# Side-chain chemistry of a minibinder against MobC

The plasmid mobilization relaxosome protein MobC presents a long helical surface on which leucine, isoleucine and phenylalanine lie among charged and polar residues. A binder has to cover the greasy patches while leaving the polar groups with partners or access to water. The candidate here is a 67-residue minibinder that meets the site with two helices and the loop between them.

Every structure and outcome below is a computed prediction, with no experimental confirmation.

Target sequence: MSETKKKSKIISFRVNADEYDVIAGTASSANLNITSYLKARALGGKIHRPLMKSEDIQSILPPLSKLSGEISRVGNNMNQSTRALRSLSIETFLGQHEMNEVKKLTEEFNALKQEFEILQSEVHQIWHKLK

Starting binder sequence: QGPDGRPTGAEIVAENARENLESLQAVGEILRDLIDRFRRTESKDAELVAQFQNLLARAEGRAAARQ

Here is the predicted structure of the unmutated complex.
């Protein structure tokens, strides 16, 4: 039996003493060794300290779940309102001004919902990193 | 109320507007609580906190305008 192993490559470069101190100090602040810190910076990843203890995580989870629920509630109500506005326009005469104002409000709610969805995704990424 | 006991289109719109206002107020309270919790963790996620603060300000502005 034989194993196939990918070759690793070494990157080496020289720094002066002041540069070394800055790099080492910054890596230590991020709770990383120098090699790991440099790789994370060069590859474009965010540097995150260990941000949360178990107790802190548990305190964040309930409000995160409630936020997700409220965002979903707003989305459902906007869908119902869109259907009701269309029916109201058919059943009763609505002036063009009133319909345009309702459309503006609907667009503002949609923009707010999209911002909530972006933040919700970012918070879920934090949650997955901590599990 | 419609002739068959179901809500009219106007009643549906009115109820949804009230529920949306309540939900915006709840979102504001949850965001404020979440921001406070992130600040207490000595987190380096200042960008995330700033994004939540911006969203909170917009949600509070929407709730105030509807009152």

Each design adds one mutation to the incumbent, the best binder so far, and is compared with it. The starting sequence is the first incumbent.

## 1. Asp45→Thr

The predicted interaction between MobC and the Asp45→Thr variant suffers. Asp45, in the binder's loop, only grazes the target's Ile126, which does little to explain the loss. The variant cannot be placed reliably on the target, so its contacts are unknown, and Asp45 stays.

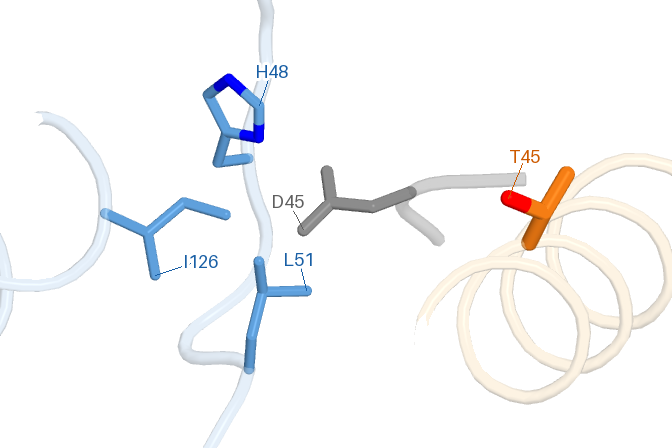
Asp45→Thr, overlaid on the earlier pose near target His48, Leu51 and Ile126, with the old side chain gray, the new one orange and target residues blue. Here and below, any dashes link polar atoms that lie close in one sampled model; the description keeps to bonds found in a majority of the models.

## 2. Thr41→Tyr

Compared with the incumbent, Thr41→Tyr produces looser predicted binding. The binder's loop threonine rests against the target's Asp56, whereas the variant has no dependable modelled position. An aromatic ring may be too bulky here, and the mutation is dropped.

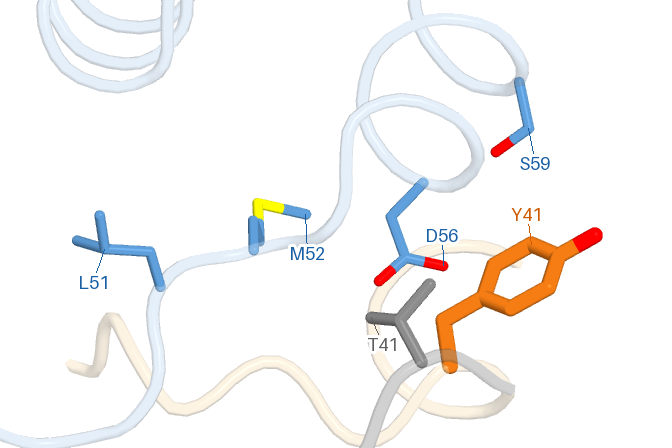
Thr41→Tyr beside target Leu51, Met52, Asp56 and Ser59.

## 3. Leu55→Ile

Leu55→Ile is expected to yield a looser binder of MobC. Leu55, on the binder's second helix, sits against a hydrophobic patch formed by target Leu112, Phe116 and Leu119. How the variant docks is uncertain. Isoleucine is just as greasy but branches closer to the backbone, so shape or its lower helix propensity may be the problem. Leucine is retained.

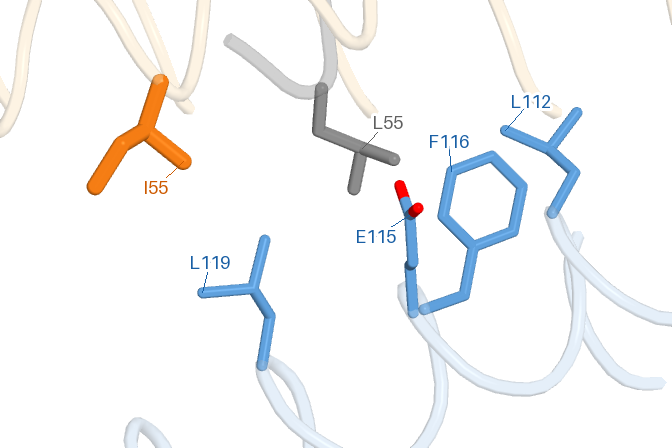
Leu55→Ile, overlaid on the earlier pose, with target Leu112, Glu115, Phe116 and Leu119.

## 4. Leu34→Tyr

For the binder carrying Leu34→Tyr, modelled association is disfavored relative to the incumbent. Leu34, on the binder's first helix, makes a nonpolar contact with target Ile60. The variant gives no trustworthy arrangement to inspect, but a rigid ring may fit this spot less well than an aliphatic chain. The incumbent stands.

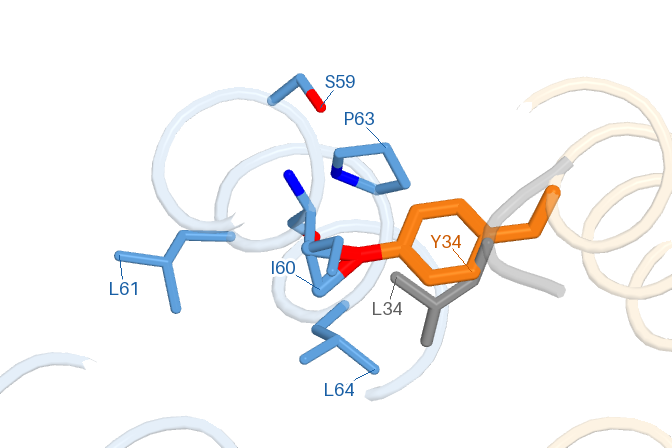
Leu34→Tyr among target Ser59, Ile60, Leu61, Pro63 and Leu64.

## 5. Val27→Trp

Val27→Trp makes predicted binding little different. Val27, on the binder's first helix, touches target Leu67. Tryptophan keeps that contact and reaches target Glu70, Ile71, Phe109 and Leu112, while binder Arg62 also gains contact with Leu112. The cost of accommodating so large a ring may cancel the benefit of covering more surface, and the mutation is not adopted.

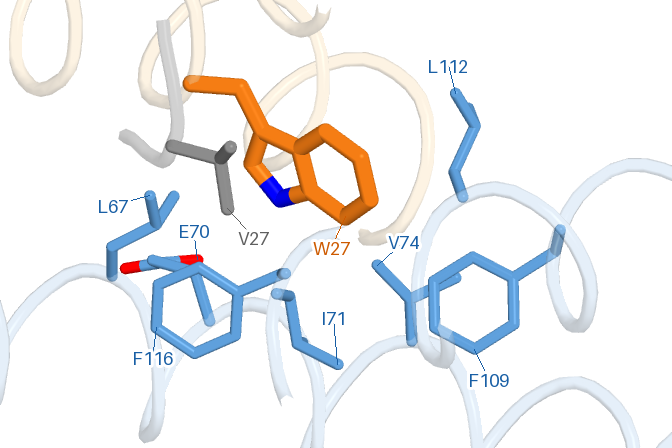
Val27→Trp with target Leu67, Glu70, Ile71, Val74, Phe109, Leu112 and Phe116.

## 6. Leu55→Tyr

The Leu55→Tyr variant's computed affinity sinks below the incumbent's. The mutation replaces the leucine lying against target Leu112, Phe116 and Leu119, and no clear binding geometry emerges. Since both an isomer and a larger aromatic fare worse, this patch seems to prefer the shape of leucine, which stays.

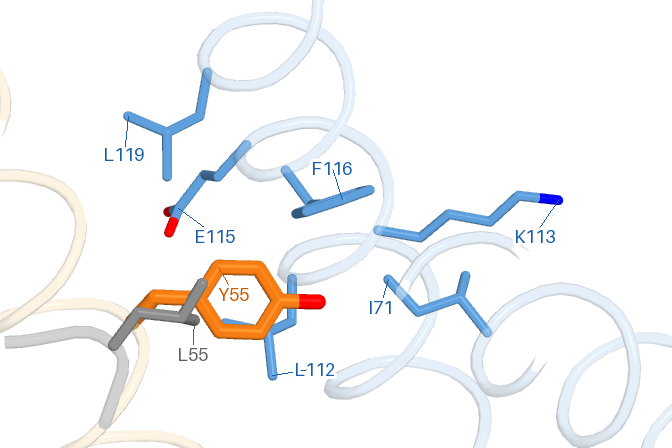
Leu55→Tyr with target Ile71, Leu112, Lys113, Glu115, Phe116 and Leu119.

## 7. Asp33→Tyr

With Asp33→Tyr, the modelled interaction with MobC suffers. Asp33, on the binder's first helix, only brushes target Pro63, and the variant's placement is unresolved. The contacts do not account for the result, and the aspartate is kept.

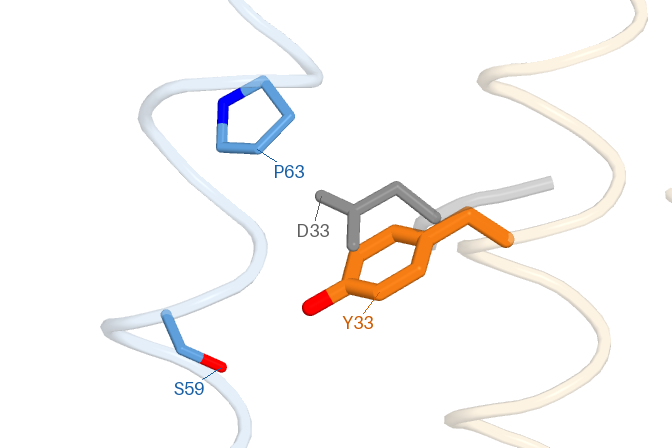
Asp33→Tyr near target Ser59 and Pro63.

## 8. Leu34→Phe

Leu34→Phe produces looser computed binding than the incumbent shows. The binder again gives up the leucine that meets target Ile60, and again cannot be positioned with confidence. Phenylalanine lacks tyrosine's hydroxyl, so the ring they share is the likelier difficulty. Leu34 remains.

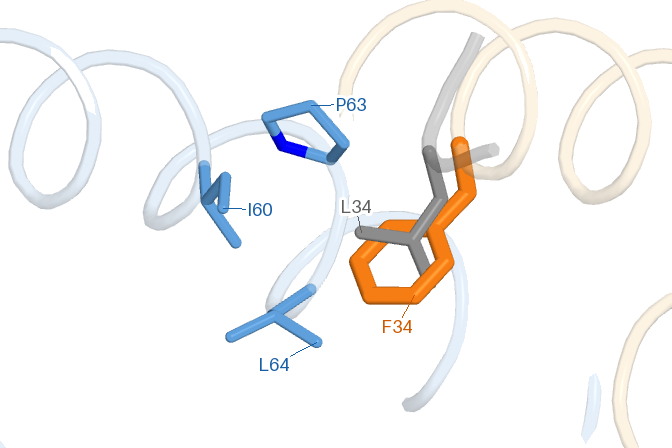
Leu34→Phe beside target Ile60, Pro63 and Leu64.

## 9. Val27→Met

Val27→Met is predicted to yield a far tighter binder of MobC. Where valine reaches only target Leu67, methionine extends to Glu70 and Ile71 as well. Its flexible, unbranched chain plausibly fills space that valine leaves empty, and adapts to it more easily than tryptophan does.

Contacts also appear around the binder's loop: Lys44 forms a backbone hydrogen bond with target Ser29, Asp45 meets target Pro50, and Ala46 meets target Gly25. The gain may therefore not be entirely local. This design becomes the incumbent.

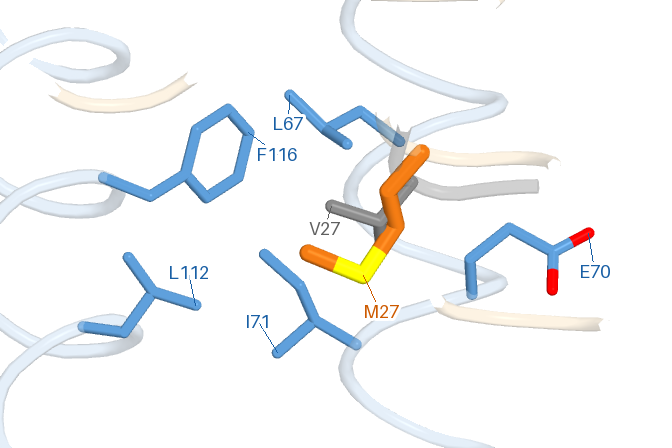
Val27→Met with target Leu67, Glu70, Ile71, Leu112 and Phe116.

## 10. Lys44→Gln

For the binder carrying Lys44→Gln, predicted association is disfavored relative to the new incumbent. The loop's backbone hydrogen bond with target Ser29 gives way to a glancing contact with target Pro50. Binder Ala46 also leaves target Gly25, and binder Glu47 loses its contact with target Thr26 and its salt bridge to target Arg41. The mutation seems to alter how this whole stretch sits, and it is not carried forward.

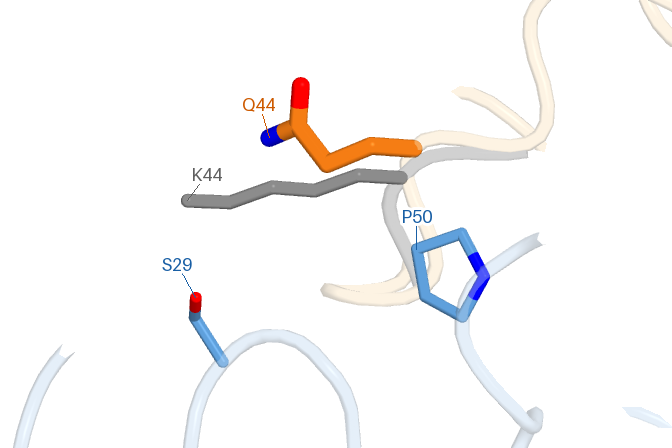
Lys44→Gln near target Ser29 and Pro50.

## 11. Phe38→Val

Phe38→Val makes predicted binding much stronger. Phe38, near the end of the binder's first helix, lies against target Met52 and Ile60. Valine keeps only Ile60, and the binder shifts on the target. Binder Val13 now meets target Phe109, and binder Leu24 and Met27 both reach target Phe116.

In exchange, the loop region gives up its hydrogen bond with target Ser29, its contact with target Gly25 and a salt bridge from binder Asp45 to target Arg49. The smaller side chain may let the helix settle into hydrophobic packing that outweighs these losses. This design, carrying Met27 and Val38, becomes the incumbent.

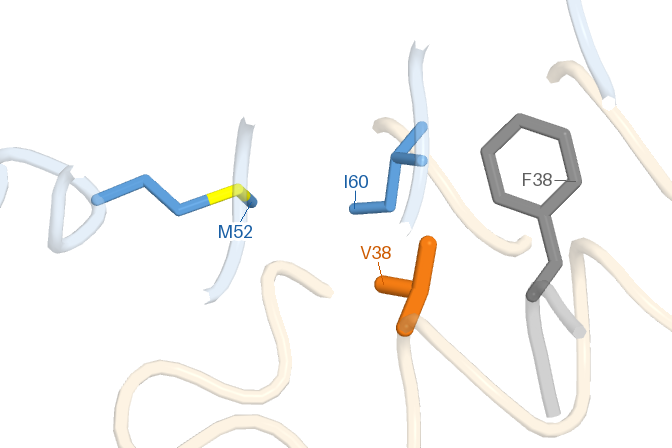
Phe38→Val beside target Met52 and Ile60.

## 12. Ala17→Asn

The Ala17→Asn variant's affinity is expected to fall below the incumbent's. Ala17, on the binder's first helix, has no consistent target contact, while asparagine reaches target Leu112. Binder Ile12 and Glu42 gain contacts with target Gln80 and Lys53 respectively, and the Asp45 salt bridge to target Arg49 returns.

However, binder Val13 loses target Phe109, and binder Leu24 and Met27 lose target Phe116. This suggests that covering those aromatic rings is worth more than the added contacts. Alanine stays.

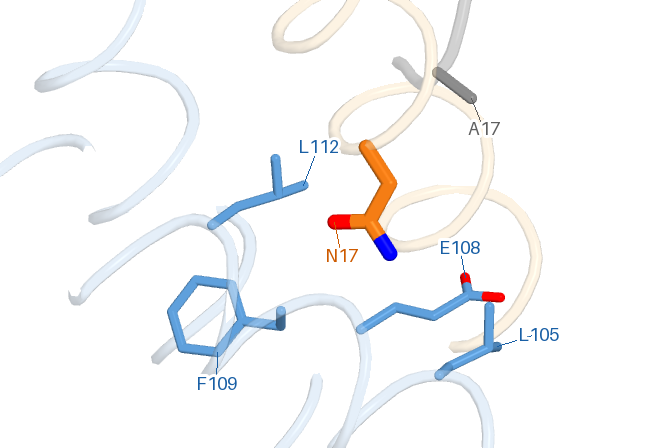
Ala17→Asn with target Leu105, Glu108, Phe109 and Leu112.

## 13. Arg62→Leu

The computed interaction with MobC is essentially unaffected by Arg62→Leu. Arg62, on the binder's second helix, leans on target Leu112 and forms a salt bridge with target Glu115. Leucine contacts target Phe116 instead, while binder Arg66 picks up target Leu112 and binder Ile12 meets target Gln80. New packing may offset the lost charge pair, and the incumbent is unchanged.

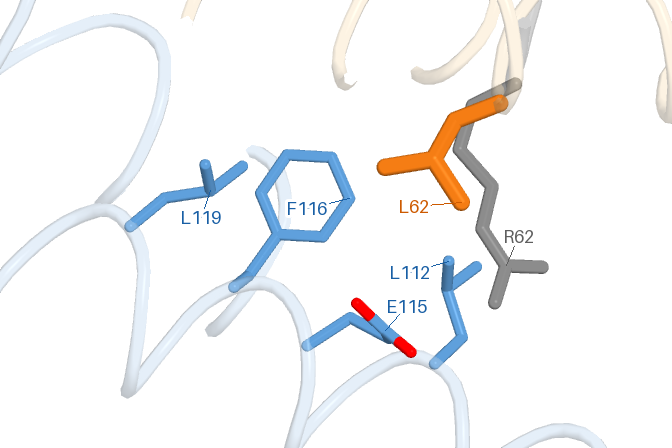
Arg62→Leu with target Leu112, Glu115, Phe116 and Leu119.

## 14. Met27→Lys

Met27→Lys produces far looser predicted binding than the incumbent. The binder's methionine nestles among target Leu67, Glu70, Ile71 and Phe116, whereas the lysine variant finds no convincing placement. Lysine is also long and flexible, but burying its charge in this largely nonpolar pocket is probably costly, even with Glu70 nearby. Met27 is retained.

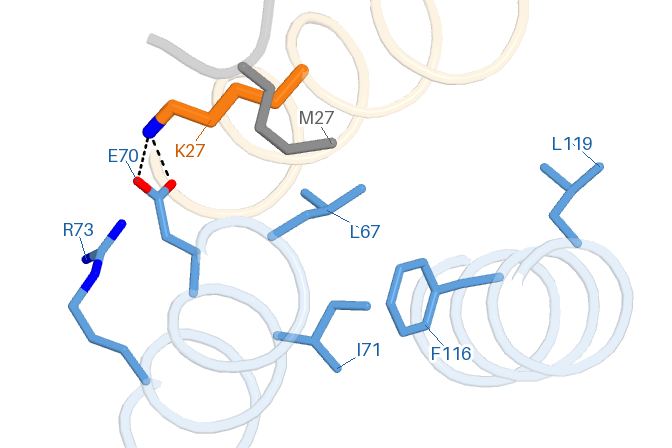
Met27→Lys with target Leu67, Glu70, Ile71, Arg73, Phe116 and Leu119.

## 15. Arg62→Val

Arg62→Val yields a binder modelled as roughly equivalent to the incumbent. Valine keeps arginine's contact with target Leu112 and adds Phe116, but cannot pair with target Glu115. Binder Arg58 takes over that salt bridge, and binder Leu55 and Ile12 gain target Leu119 and Gln80 respectively. As with leucine, the charge at position 62 appears dispensable, though the incumbent keeps its place.

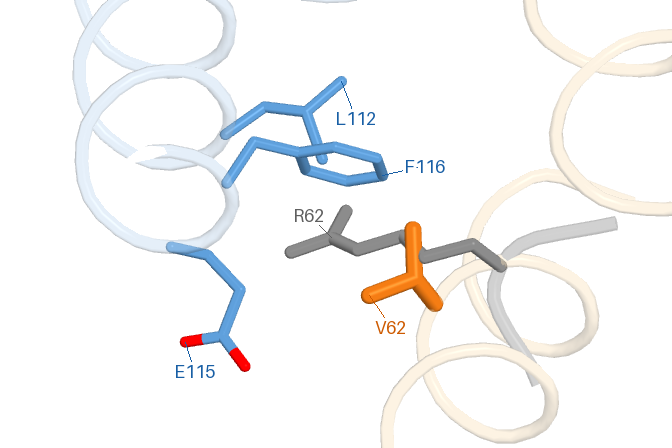
Arg62→Val beside target Leu112, Glu115 and Phe116.

## 16. Thr41→Ser

The Thr41→Ser variant's predicted affinity stays about level with the incumbent's. Serine preserves the loop's contact with target Asp56, so threonine's methyl group seems to add little. Elsewhere, binder Glu19 forms a salt bridge with target Arg73, binder Arg37 gains a hydrogen bond to target Ser59, and binder Glu42 rests against target Lys53. These bring no clear net benefit, and Thr41 stays.

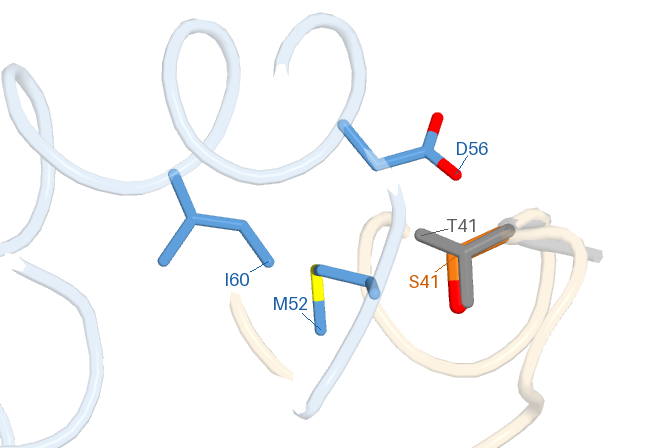
Thr41→Ser near target Met52, Asp56 and Ile60.

## The final design

The best binder overall is design 11, which carries Val27→Met and Phe38→Val. It is predicted to bind far better than the starting sequence, and its interface is modelled with confidence.

Final binder sequence: QGPDGRPTGAEIVAENARENLESLQAMGEILRDLIDRVRRTESKDAELVAQFQNLLARAEGRAAARQ

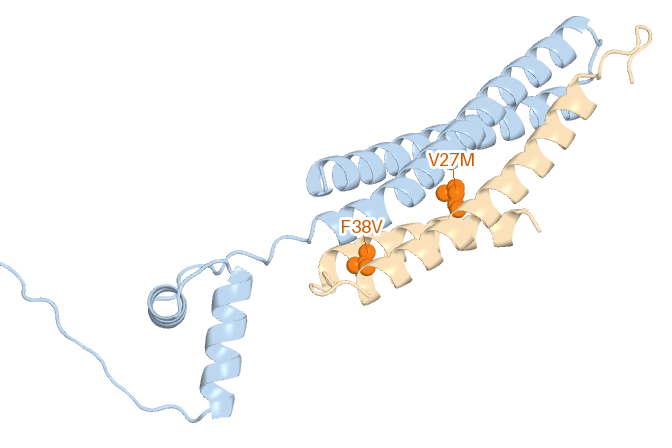
The final complex, with MobC pale blue, the binder pale orange and the side chains introduced by Val27→Met and Phe38→Val as orange spheres.

## What MobC wants from a binder

The predictions favor a nonpolar stripe along the binder's first helix, running through Val13, Leu24, Met27, Ile30, Leu31, Leu34 and Val38. Position 27 does best with a flexible, uncharged chain against target Leu67, Ile71 and Phe116. Position 34 suits leucine, and small residues at 17 and 38 appear to help the helix reach target Phe109 and Phe116. Alongside the stripe, binder Asn16, Glu19 and Asn20 hydrogen-bond to target Asn77, and binder Ser23 to target Glu70, although no mutation tests these residues.

On the second helix, binder Leu48 and Phe52 cover target Ile126. Leucine is preferred at 55, at least in the starting design, while position 62 accepts arginine, leucine or valine. The loop favors a small hydroxyl-bearing residue at 41.

The predictions argue most strongly against lysine at 27. They also disfavor aromatic rings at 34 and 38, tyrosine at 33, 41 or 55, isoleucine at 55, asparagine at 17, and the loop mutations Lys44→Gln and Asp45→Thr. On this surface, a side chain's fit appears to matter more than its bulk or how much of the target it touches.